Editing a minibinder against a Paenibacillus DUF4145 domain-containing protein

We begin with a helical minibinder of 76 residues, modelled with its second, third and fourth helices and their connecting loops against a DUF4145 domain-containing protein from Paenibacillus.

The target: MKRITNENFYKADELFSYFVKPNLQTGEEQKITESHLIELIDKLDLNEHIVPDIKEMLEVSKALFAYGYLYWSFLTLSLDQAFKAFEATVAHVHEKVYGSNYSEGNRVTLSAMIDRLSKRRIIDTEQKYKFHNIRKFRNMQAHPSFQAQLGLPSYDVLKNLCTEINSLFLILHNRSLSE

The starting design: MTEIERKRERLRELRAAGDKEAIAAFYAELAEEFKRKTGKPISDGIEFAPVYAGLLSPEQLVRNAFFVISALKIAE

Predicted complex (target, then binder):
């Protein structure tokens, strides 16, 4: 793990020395640079229907991912922020569909919100199982004994979370048009 | 055939089979090996394999496994 000093504050995390990316046009291998990480987060599309607070959470997640160039653990920490944005999204959609995030005086759990959205056919069966896997992964990361460092694979998880958040807001928008 | 070449061939076989859980398990084994050889973590292990299968597509898992195989080659 990088011990931050005045000499290394702006330097890449040493783990990036183990990774190369082939140039698809020339076949040459290129070092992973901050430009590569910036290109990756630039490909994370966030549609216009995402509410501002959740969009801000996702921008923080992108920033953490990009600064993972300097500190490898930030690649994984970007997912913690994105999981919070995902939870907020599910709760936002559930509130719009059910009128409240409370049932009989109790806060509806994330697990129950997912199942309730599936019952109303807001999400299909494939989305339901995927959302429960997202919830389970987030719960595993909350345990101190599971200090997983996903590294570069964090990008694909982040991309998939953005995709699901986009999908939920699009579903909500489209239902508002047909009501 | 080198160990790296065997790993790449195994990954092609798993890709052809399309078994997400097997690809995720292979990725976790590669990440564990990298940690053992270098003392540096990429990811924690086999117990996360079902979670990876639930979070990633087969092609995303294949791409990530290729990155770790390349890192193992560099670490040699």
């Amino acid at each position: 793990m990088k011990r931050i000093t005045n000499e290394n504050f702006y330097k890449a995390d040493e783990l990036f020395s183990y990774f190369v990316k082939p140039n698809l046009q020339t076949g040459e291998e290129q070092k992973i640079t901050e430009s590569h990480l910036i290109e990756l987060i630039d490909k994370l599309d966030l549609n216009e229907h995402i509410v501002p607070d959740i969009k801000e959470m996702l921008e923080v997640s992108k920033a953490l991912f990009a600064y993972g160039y300097l500190y490898w653990s930030f690649l994984t920490l970007s997912l913690d922020q994105a999981f919070k944005a995902f939870e907020a999204t599910v709760a936002h959609v559930h509130e719009k569909v059910y009128g409240s995030n409370y049932s009989e005086g109790n806060r509806v759990t994330l697990s129950a919100m997912i199942d309730r959205l599936s019952k109303r056919r807001i999400i299909d069966t494939e989305q339901k199982y995927k959302f429960h896997n997202i919830r389970k992964f987030r719960n595993m990361q909350a345990h101190p004994s599971f200090q997983a460092q996903l590294g570069l694979p964090s990008y694909d998880v982040l991309k998939n979370l953005c995709t699901e958040i986009n999908s939920l807001f699009l579903i909500l928008h489209n239902r508002s048009l047909s009501e | 055939m080198t160990e790296i070449e065997r790993k790449r061939e195994r990954l092609r076989e798993l890709r052809a089979a399309g078994d997400k859980e097997a690809i995720a398990a292979f990725y976790a084994e590669l990440a564990e090996e990298f940690k053992r050889k270098t003392g540096k973590p990429i990811s924690d292990g086999i117990e996360f394999a079902p979670v990876y299968a639930g979070l990633l597509s087969p092609e995303q898992l294949v791409r990530n496994a290729f990155f770790v195989i390349s890192a193992l080659k560099i670490a040699e």

Binder Phe34, Thr38, Ile74 and Ala75 gather around target Tyr18, while helix 3 lies against target Ile134, Phe137 and Met140. Salt bridges join binder Lys40 to target Glu14 and binder Arg63 to target Asp156. All structures and effects of edits here are inferred from computation, not measured. Each trial edits the best design so far, the current lead.

So if I introduce p.Lys40Asn, p.Val51Trp and p.Gly54Trp, does predicted binding go down? Yes, it drops sharply. Asparagine cannot keep the salt bridge to target Glu14, and bulky tryptophans may crowd helix 3, where Val51 rests on target Phe137 and Met140. The variant cannot be placed reliably, so these reasons remain guesses.

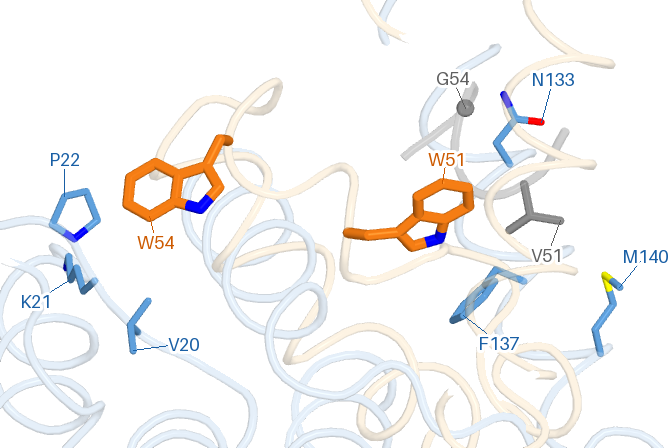
Edits p.Val51Trp and p.Gly54Trp overlaid on the earlier pose near target Asn133, Phe137 and Met140, with old side chains gray, new ones orange and target residues blue. Each close-up shows one of several predicted models, with close polar atoms joined by dashes; a bond that most other predictions lack is treated as absent in the text.

Is the variant with p.Pro41Asp and p.Ala71Gln predicted to bind more strongly? No, it appears to bind far more weakly. In the current lead, Pro41 grazes target Leu15 and Trp72, and binder Ala71 sits on target Phe19. Polar replacements may suit this greasy patch poorly, though no dependable pose emerges.

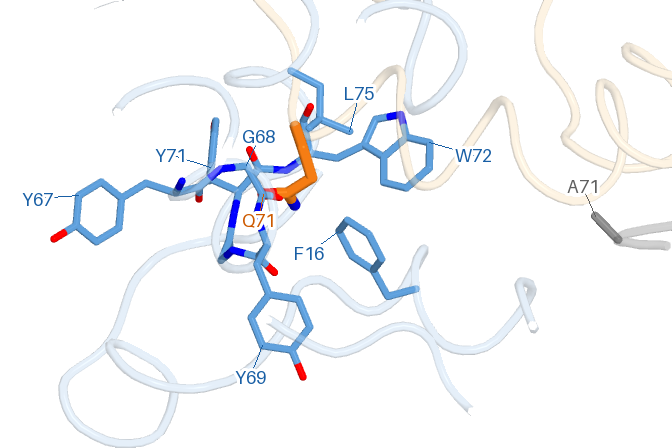
Edit p.Ala71Gln overlaid on the earlier pose, with target Phe16, Tyr71 and Trp72.

Say we engineer p.Tyr52Arg into the binder. Gain, loss, or no real change in predicted binding? Loss. Tyr52 only brushes target Phe137, and the variant's placement is uncertain. Perhaps a charge is unwelcome beside that hydrophobic surface.

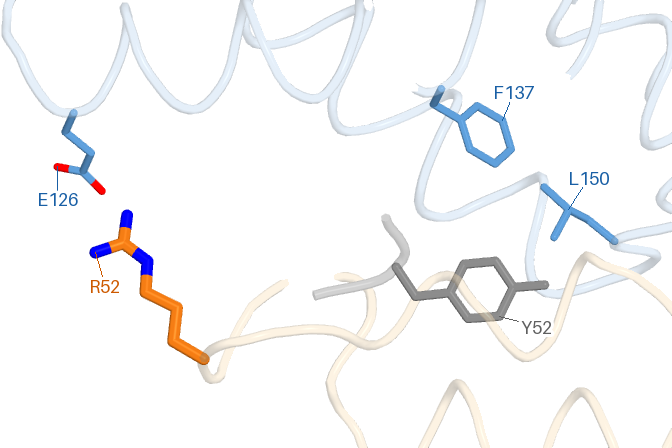
Edit p.Tyr52Arg overlaid on the earlier pose, with target Glu126, Phe137 and Leu150.

Can you tell me whether the variant with p.Ile42Pro and p.Asp44Ser is expected to bind less or more avidly than the current lead? Less avidly. Ile42 shares a backbone hydrogen bond with target Leu150, while binder Asp44 makes only glancing contact. Proline is rigid and lacks an amide hydrogen, so it may upset that pairing, but we have no trustworthy pose to check.

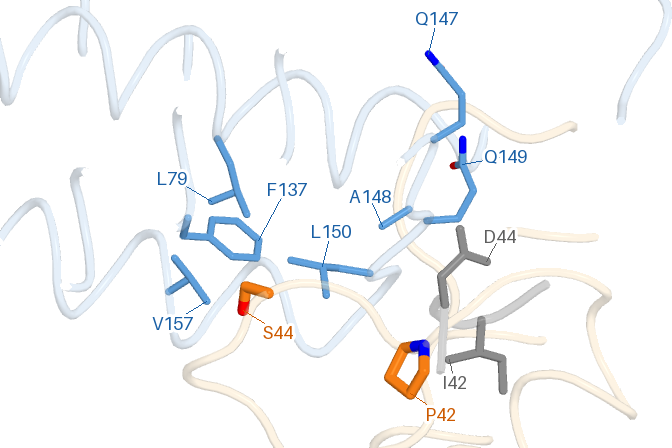
Edits p.Ile42Pro and p.Asp44Ser overlaid on the earlier pose, with target Gln147, Gln149 and Leu150.

If I introduce p.Ile42Thr and p.Phe67Tyr, does predicted binding go down? No, it goes up greatly, and this becomes the current lead. The binder shifts: Thr42 nestles against target Leu15 and Trp72, with backbone hydrogen bonds to target Trp72 and Gly151, and binder Asp44 pairs backbones with target Gln149. Binder Tyr67, like the phenylalanine before it, makes little contact. The smaller threonine may seat the loop better, but neither edit is tested alone.

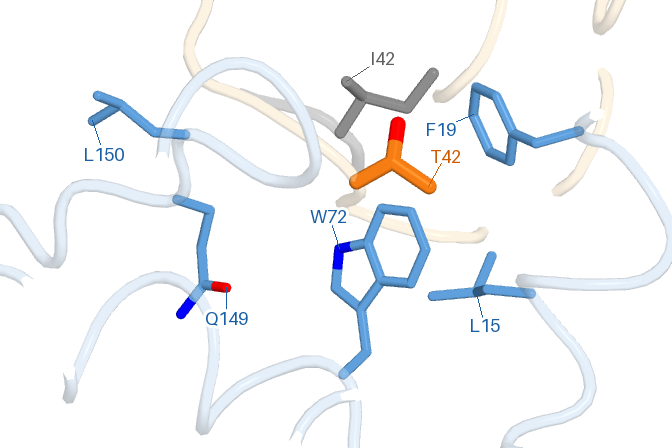
Edit p.Ile42Thr with target Leu15, Phe19 and Trp72.

Are p.Tyr27Phe, p.Leu55Ser and p.Leu56Ile together predicted to strengthen binding? No, it appears much weaker. The pose moves, and position 27 loosens from target Pro153, although binder Ile56 keeps the leucine's partners. Binder Leu55 lies against target Asn133, Ile134, Phe137 and Val157; serine trades that packing for a hydrogen bond to the asparagine. Uncovering this hydrophobic patch plausibly contributes.

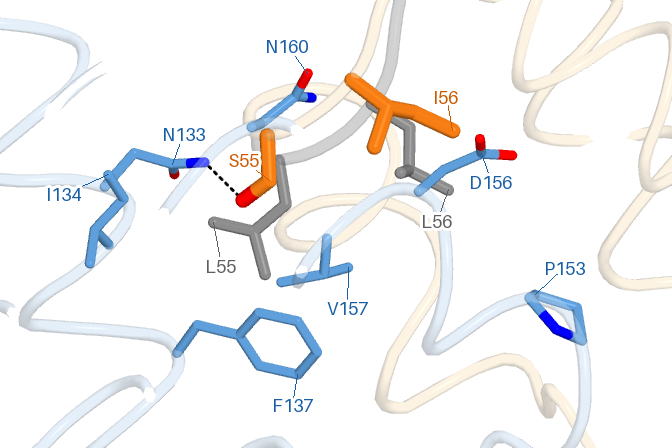
Edits p.Leu55Ser and p.Leu56Ile with target Asn133, Ile134, Phe137 and Val157.

Say we build in p.Glu47Met and p.Arg63Lys. Gain, loss, or no real change in modelled binding? A large loss. The binder sits differently, with position 47 leaving target Phe146 to skim target Val20 and Pro22. Binder Lys63 keeps arginine's charge but loses its salt bridge to target Asp156, suggesting that reach or shape may matter too.

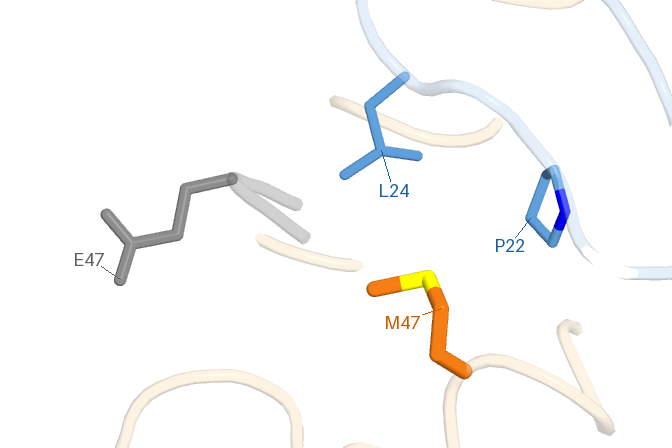
Edit p.Glu47Met near target Pro22 and Leu24, with the old binder overlaid on the new pose.

May I ask whether the p.Ser70Asp variant is predicted to bind less or more avidly than the current lead? More avidly, so we keep it. Ser70, on helix 4, lightly touches target Tyr18, Val20 and Glu29. Aspartate puts a negative charge near that glutamate, which ought to repel it. The contacts do not explain this gain.

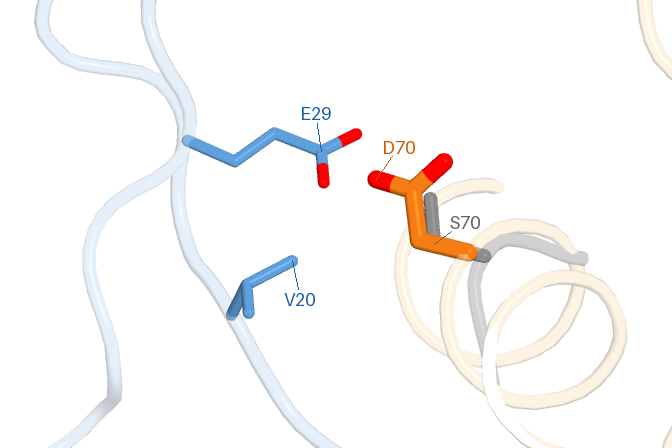
Edit p.Ser70Asp with target Val20 and Glu29.

So if I introduce p.Asp44Ser, p.Glu47Arg and p.Ile74Val, does computed binding fall? No, it rises, and all three carry forward. Position 44 exchanges packing on target Ala148 for a backbone bond with target Gln149. Binder position 47 has no stable partner before or after, and the smaller Val74 still covers target Tyr18 and Val20. Elsewhere, binder Thr42 picks up its backbone bond to target Trp72, and binder Tyr67 meets target Ile32. We cannot divide the credit.

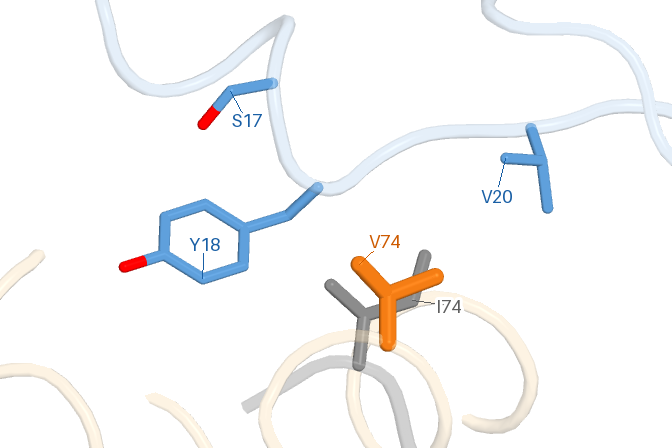
Edit p.Ile74Val with target Ser17, Tyr18 and Val20.

Is the p.Ser44Asp variant predicted to bind more strongly? No, it appears to bind more weakly. Aspartate keeps the backbone bond with target Gln149 and adds contact with target Ala148. However, binder Thr42 and Ser43 lose their hydrogen bonds to target Trp72 and Leu150, respectively, so the cost may lie in the neighbouring loop.

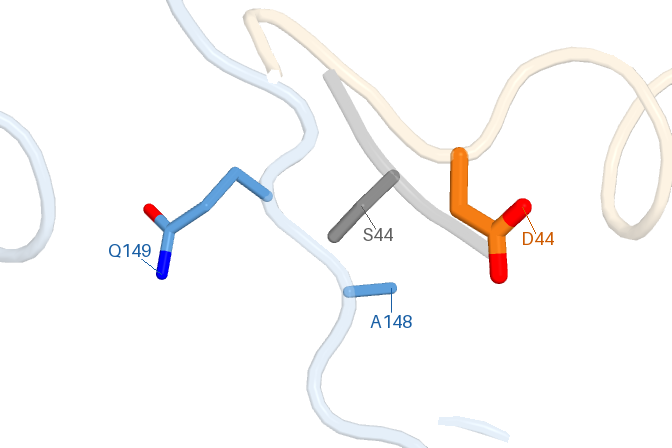
Edit p.Ser44Asp with target Ala148 and Gln149.

Say we engineer in p.Tyr52Leu. Gain, loss, or no real change in predicted binding? Loss. Tyrosine leans on target Leu150 and Pro153, whereas leucine meets target Phe137. The binder shifts, and its Tyr27 and Phe34 let go of target Pro153, Leu15 and Tyr18. New contacts elsewhere apparently fail to compensate.

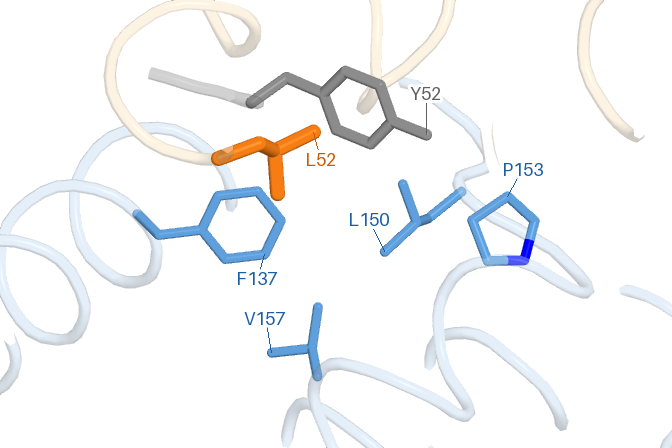
Edit p.Tyr52Leu with target Phe137, Leu150 and Pro153.

Would you expect the variant with both p.Ser44Asp and p.Tyr52Leu to bind less or more avidly than the current lead? More avidly, the prediction says, and both edits stay. Asp44 retains the backbone bond with target Gln149. Binder Leu52 now bridges target Phe137 and Leu150, and binder Phe48 gains packing on target Gln149 and Leu150. Each edit loses alone, so the fit of helix 3 seems to depend on the loop before it.

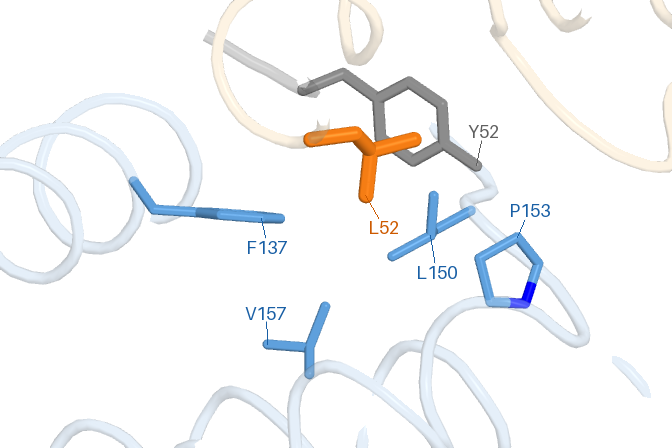
Edit p.Tyr52Leu with target Phe137, Leu150, Pro153 and Val157.

If I introduce p.Thr42Lys and p.Lys73Leu, does predicted binding go down? Yes, steeply. Thr42 fits among target Leu15, Phe19 and Trp72; lysine, probably too long and too charged for that niche, merely grazes target Gln149, and neighbouring loop hydrogen bonds disappear. Binder Leu73 also forfeits a salt bridge to target Glu29, so either edit could be responsible.

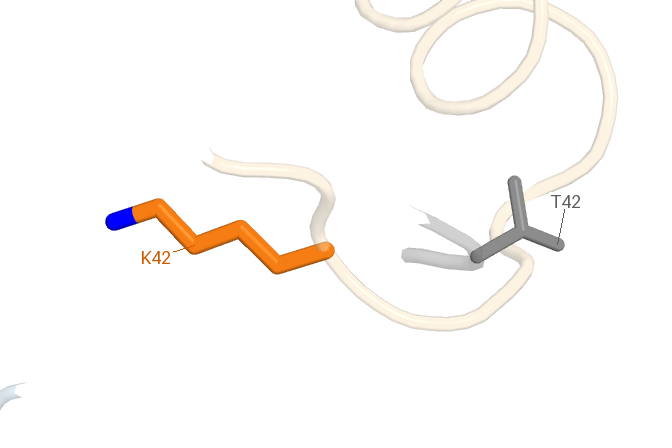
Edit p.Thr42Lys, with the old binder overlaid on the new pose and no target residue near enough to draw.

Is the variant with p.Phe34Met and p.Arg47Met predicted to bind more strongly? No, it appears far weaker. Position 34 still touches target Tyr18, though without a ring. In the current lead, binder Arg47 lies along target Met140 and Ala148 and hydrogen-bonds to target Ser145 and the Met140 backbone. Methionine settles on target Phe146 instead, and its inability to donate those bonds may be costly.

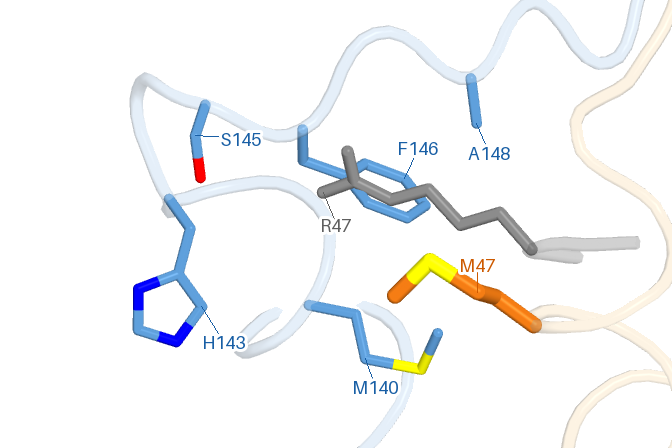
Edit p.Arg47Met with target Met140, Ser145, Phe146 and Ala148.

Suppose we make p.Thr38Asn and p.Lys73Gln. Gain, loss, or no real change in computed binding? A heavy loss. Position 38 comes off target Tyr18, and neutral glutamine gives up the salt bridge to target Glu29. As the pose moves, binder Lys40 also parts from target Glu14. Threonine's methyl group, lysine's charge or both may help hold the binder in place.

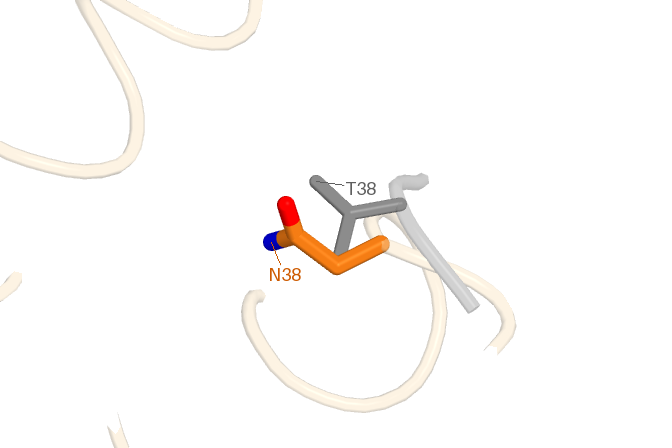
Edit p.Thr38Asn, with the old binder overlaid on the new pose and no target residue within drawing range.

May I ask whether p.Lys40Met with p.Asp44Asn is predicted to bind less or more avidly than the current lead? Less avidly. Methionine preserves the packing on target Leu15 and Tyr18 but offers target Glu14 no charge. Binder Asn44 adds hydrogen bonds to the target backbone at Gln147 and Gln149, while binder Ser43 loses its own to target Leu150. The additions seem not to repay the losses.

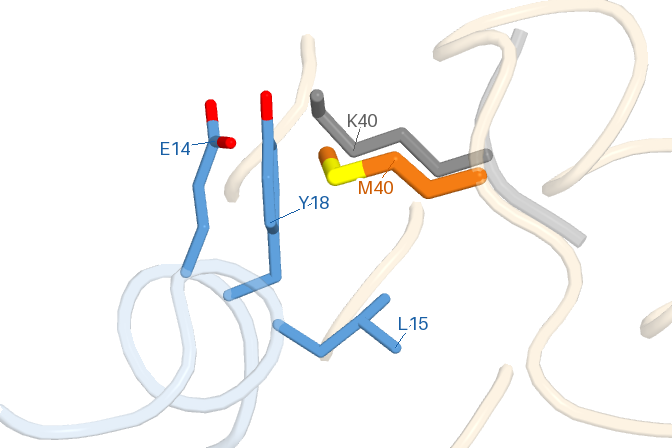
Edit p.Lys40Met with target Glu14, Leu15 and Tyr18.

So if I introduce p.Phe48Leu and p.Ala71Phe, does modelled binding go down? Yes, it drops. Phe48 spans target Phe137, Met140 and the loop from Ala148 to Leu150; leucine no longer reaches that loop. Binder Phe71 stays on target Phe19 but exchanges target Tyr18 for Trp72. Its bulk may contribute to the shift that takes helix 2 off target Tyr18.

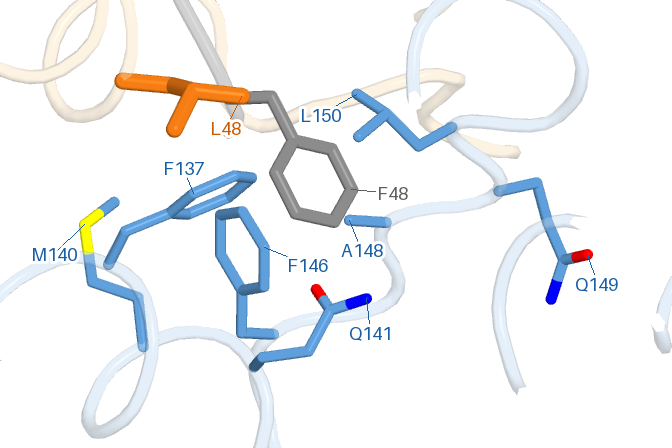
Edit p.Phe48Leu with target Phe137, Met140, Ala148 and Leu150.

Is the variant with p.Lys40Asn, p.Phe48Ile and p.Val74Met predicted to bind more strongly? No, it appears to bind more weakly. Binder Asn40 retains only target Leu15, and binder Ile48 only target Leu150. Binder Met74 adds target Val20 to its contact with target Tyr18, but the salt bridges to target Glu14 and Glu29 are gone. Lost charge pairing and a lost ring are both plausible causes.

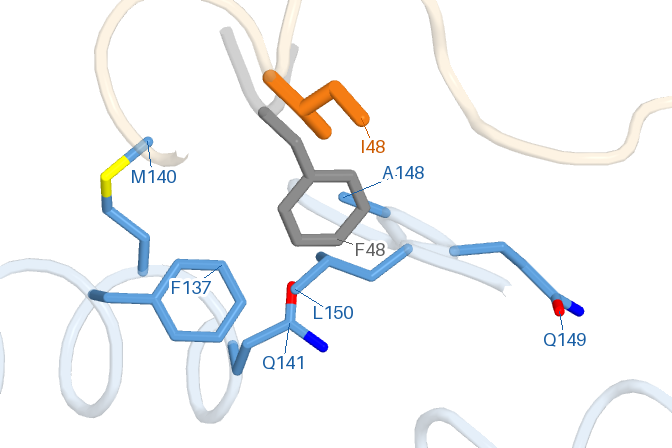
Edit p.Phe48Ile with target Phe137, Met140, Gln149 and Leu150.

The best design overall is therefore that of the twelfth trial, predicted to bind far better than the start, with a confidently modelled interface. It carries p.Ile42Thr, p.Glu47Arg, p.Tyr52Leu, p.Phe67Tyr, p.Ser70Asp and p.Ile74Val, with its original Asp44 restored.

Its sequence: MTEIERKRERLRELRAAGDKEAIAAFYAELAEEFKRKTGKPTSDGIRFAPVLAGLLSPEQLVRNAFYVIDALKVAE

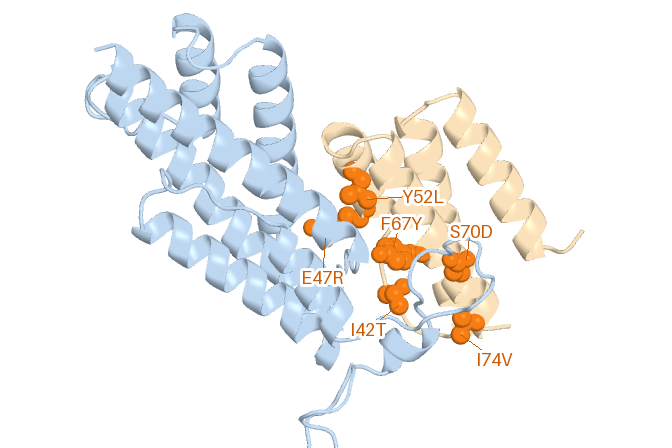
The final complex, with the target pale blue, the binder pale orange and side chains that differ from the start as orange spheres.

What, then, does this target want? The predictions favor hydrophobic cover for the surface around target Phe137, Met140 and Leu150, supplied by a ring at binder position 48, valine at 51 and leucines at 52 and 55. Around target Leu15, Tyr18, Phe19 and Trp72, they favor binder Phe34 with compact neighbours: threonines at 38 and 42, alanine at 71 and valine at 74. They also favor positive charges, with binder Lys40, Arg63 and Lys73 facing target Glu14, Asp156 and Glu29, respectively, and binder Arg47 donating hydrogen bonds. Most of these preferences come from grouped edits; aspartate at binder position 70 helps on its own, for no evident reason.

The predictions argue against removing those positive charges, crowding the compact sites, or putting strongly polar side chains into the hydrophobic patches. They favor keeping the binder's loop hydrogen-bonded to target Trp72, Gln149 and Leu150, and choosing binder positions 44 and 52 together, since aspartate and leucine help there only as a pair.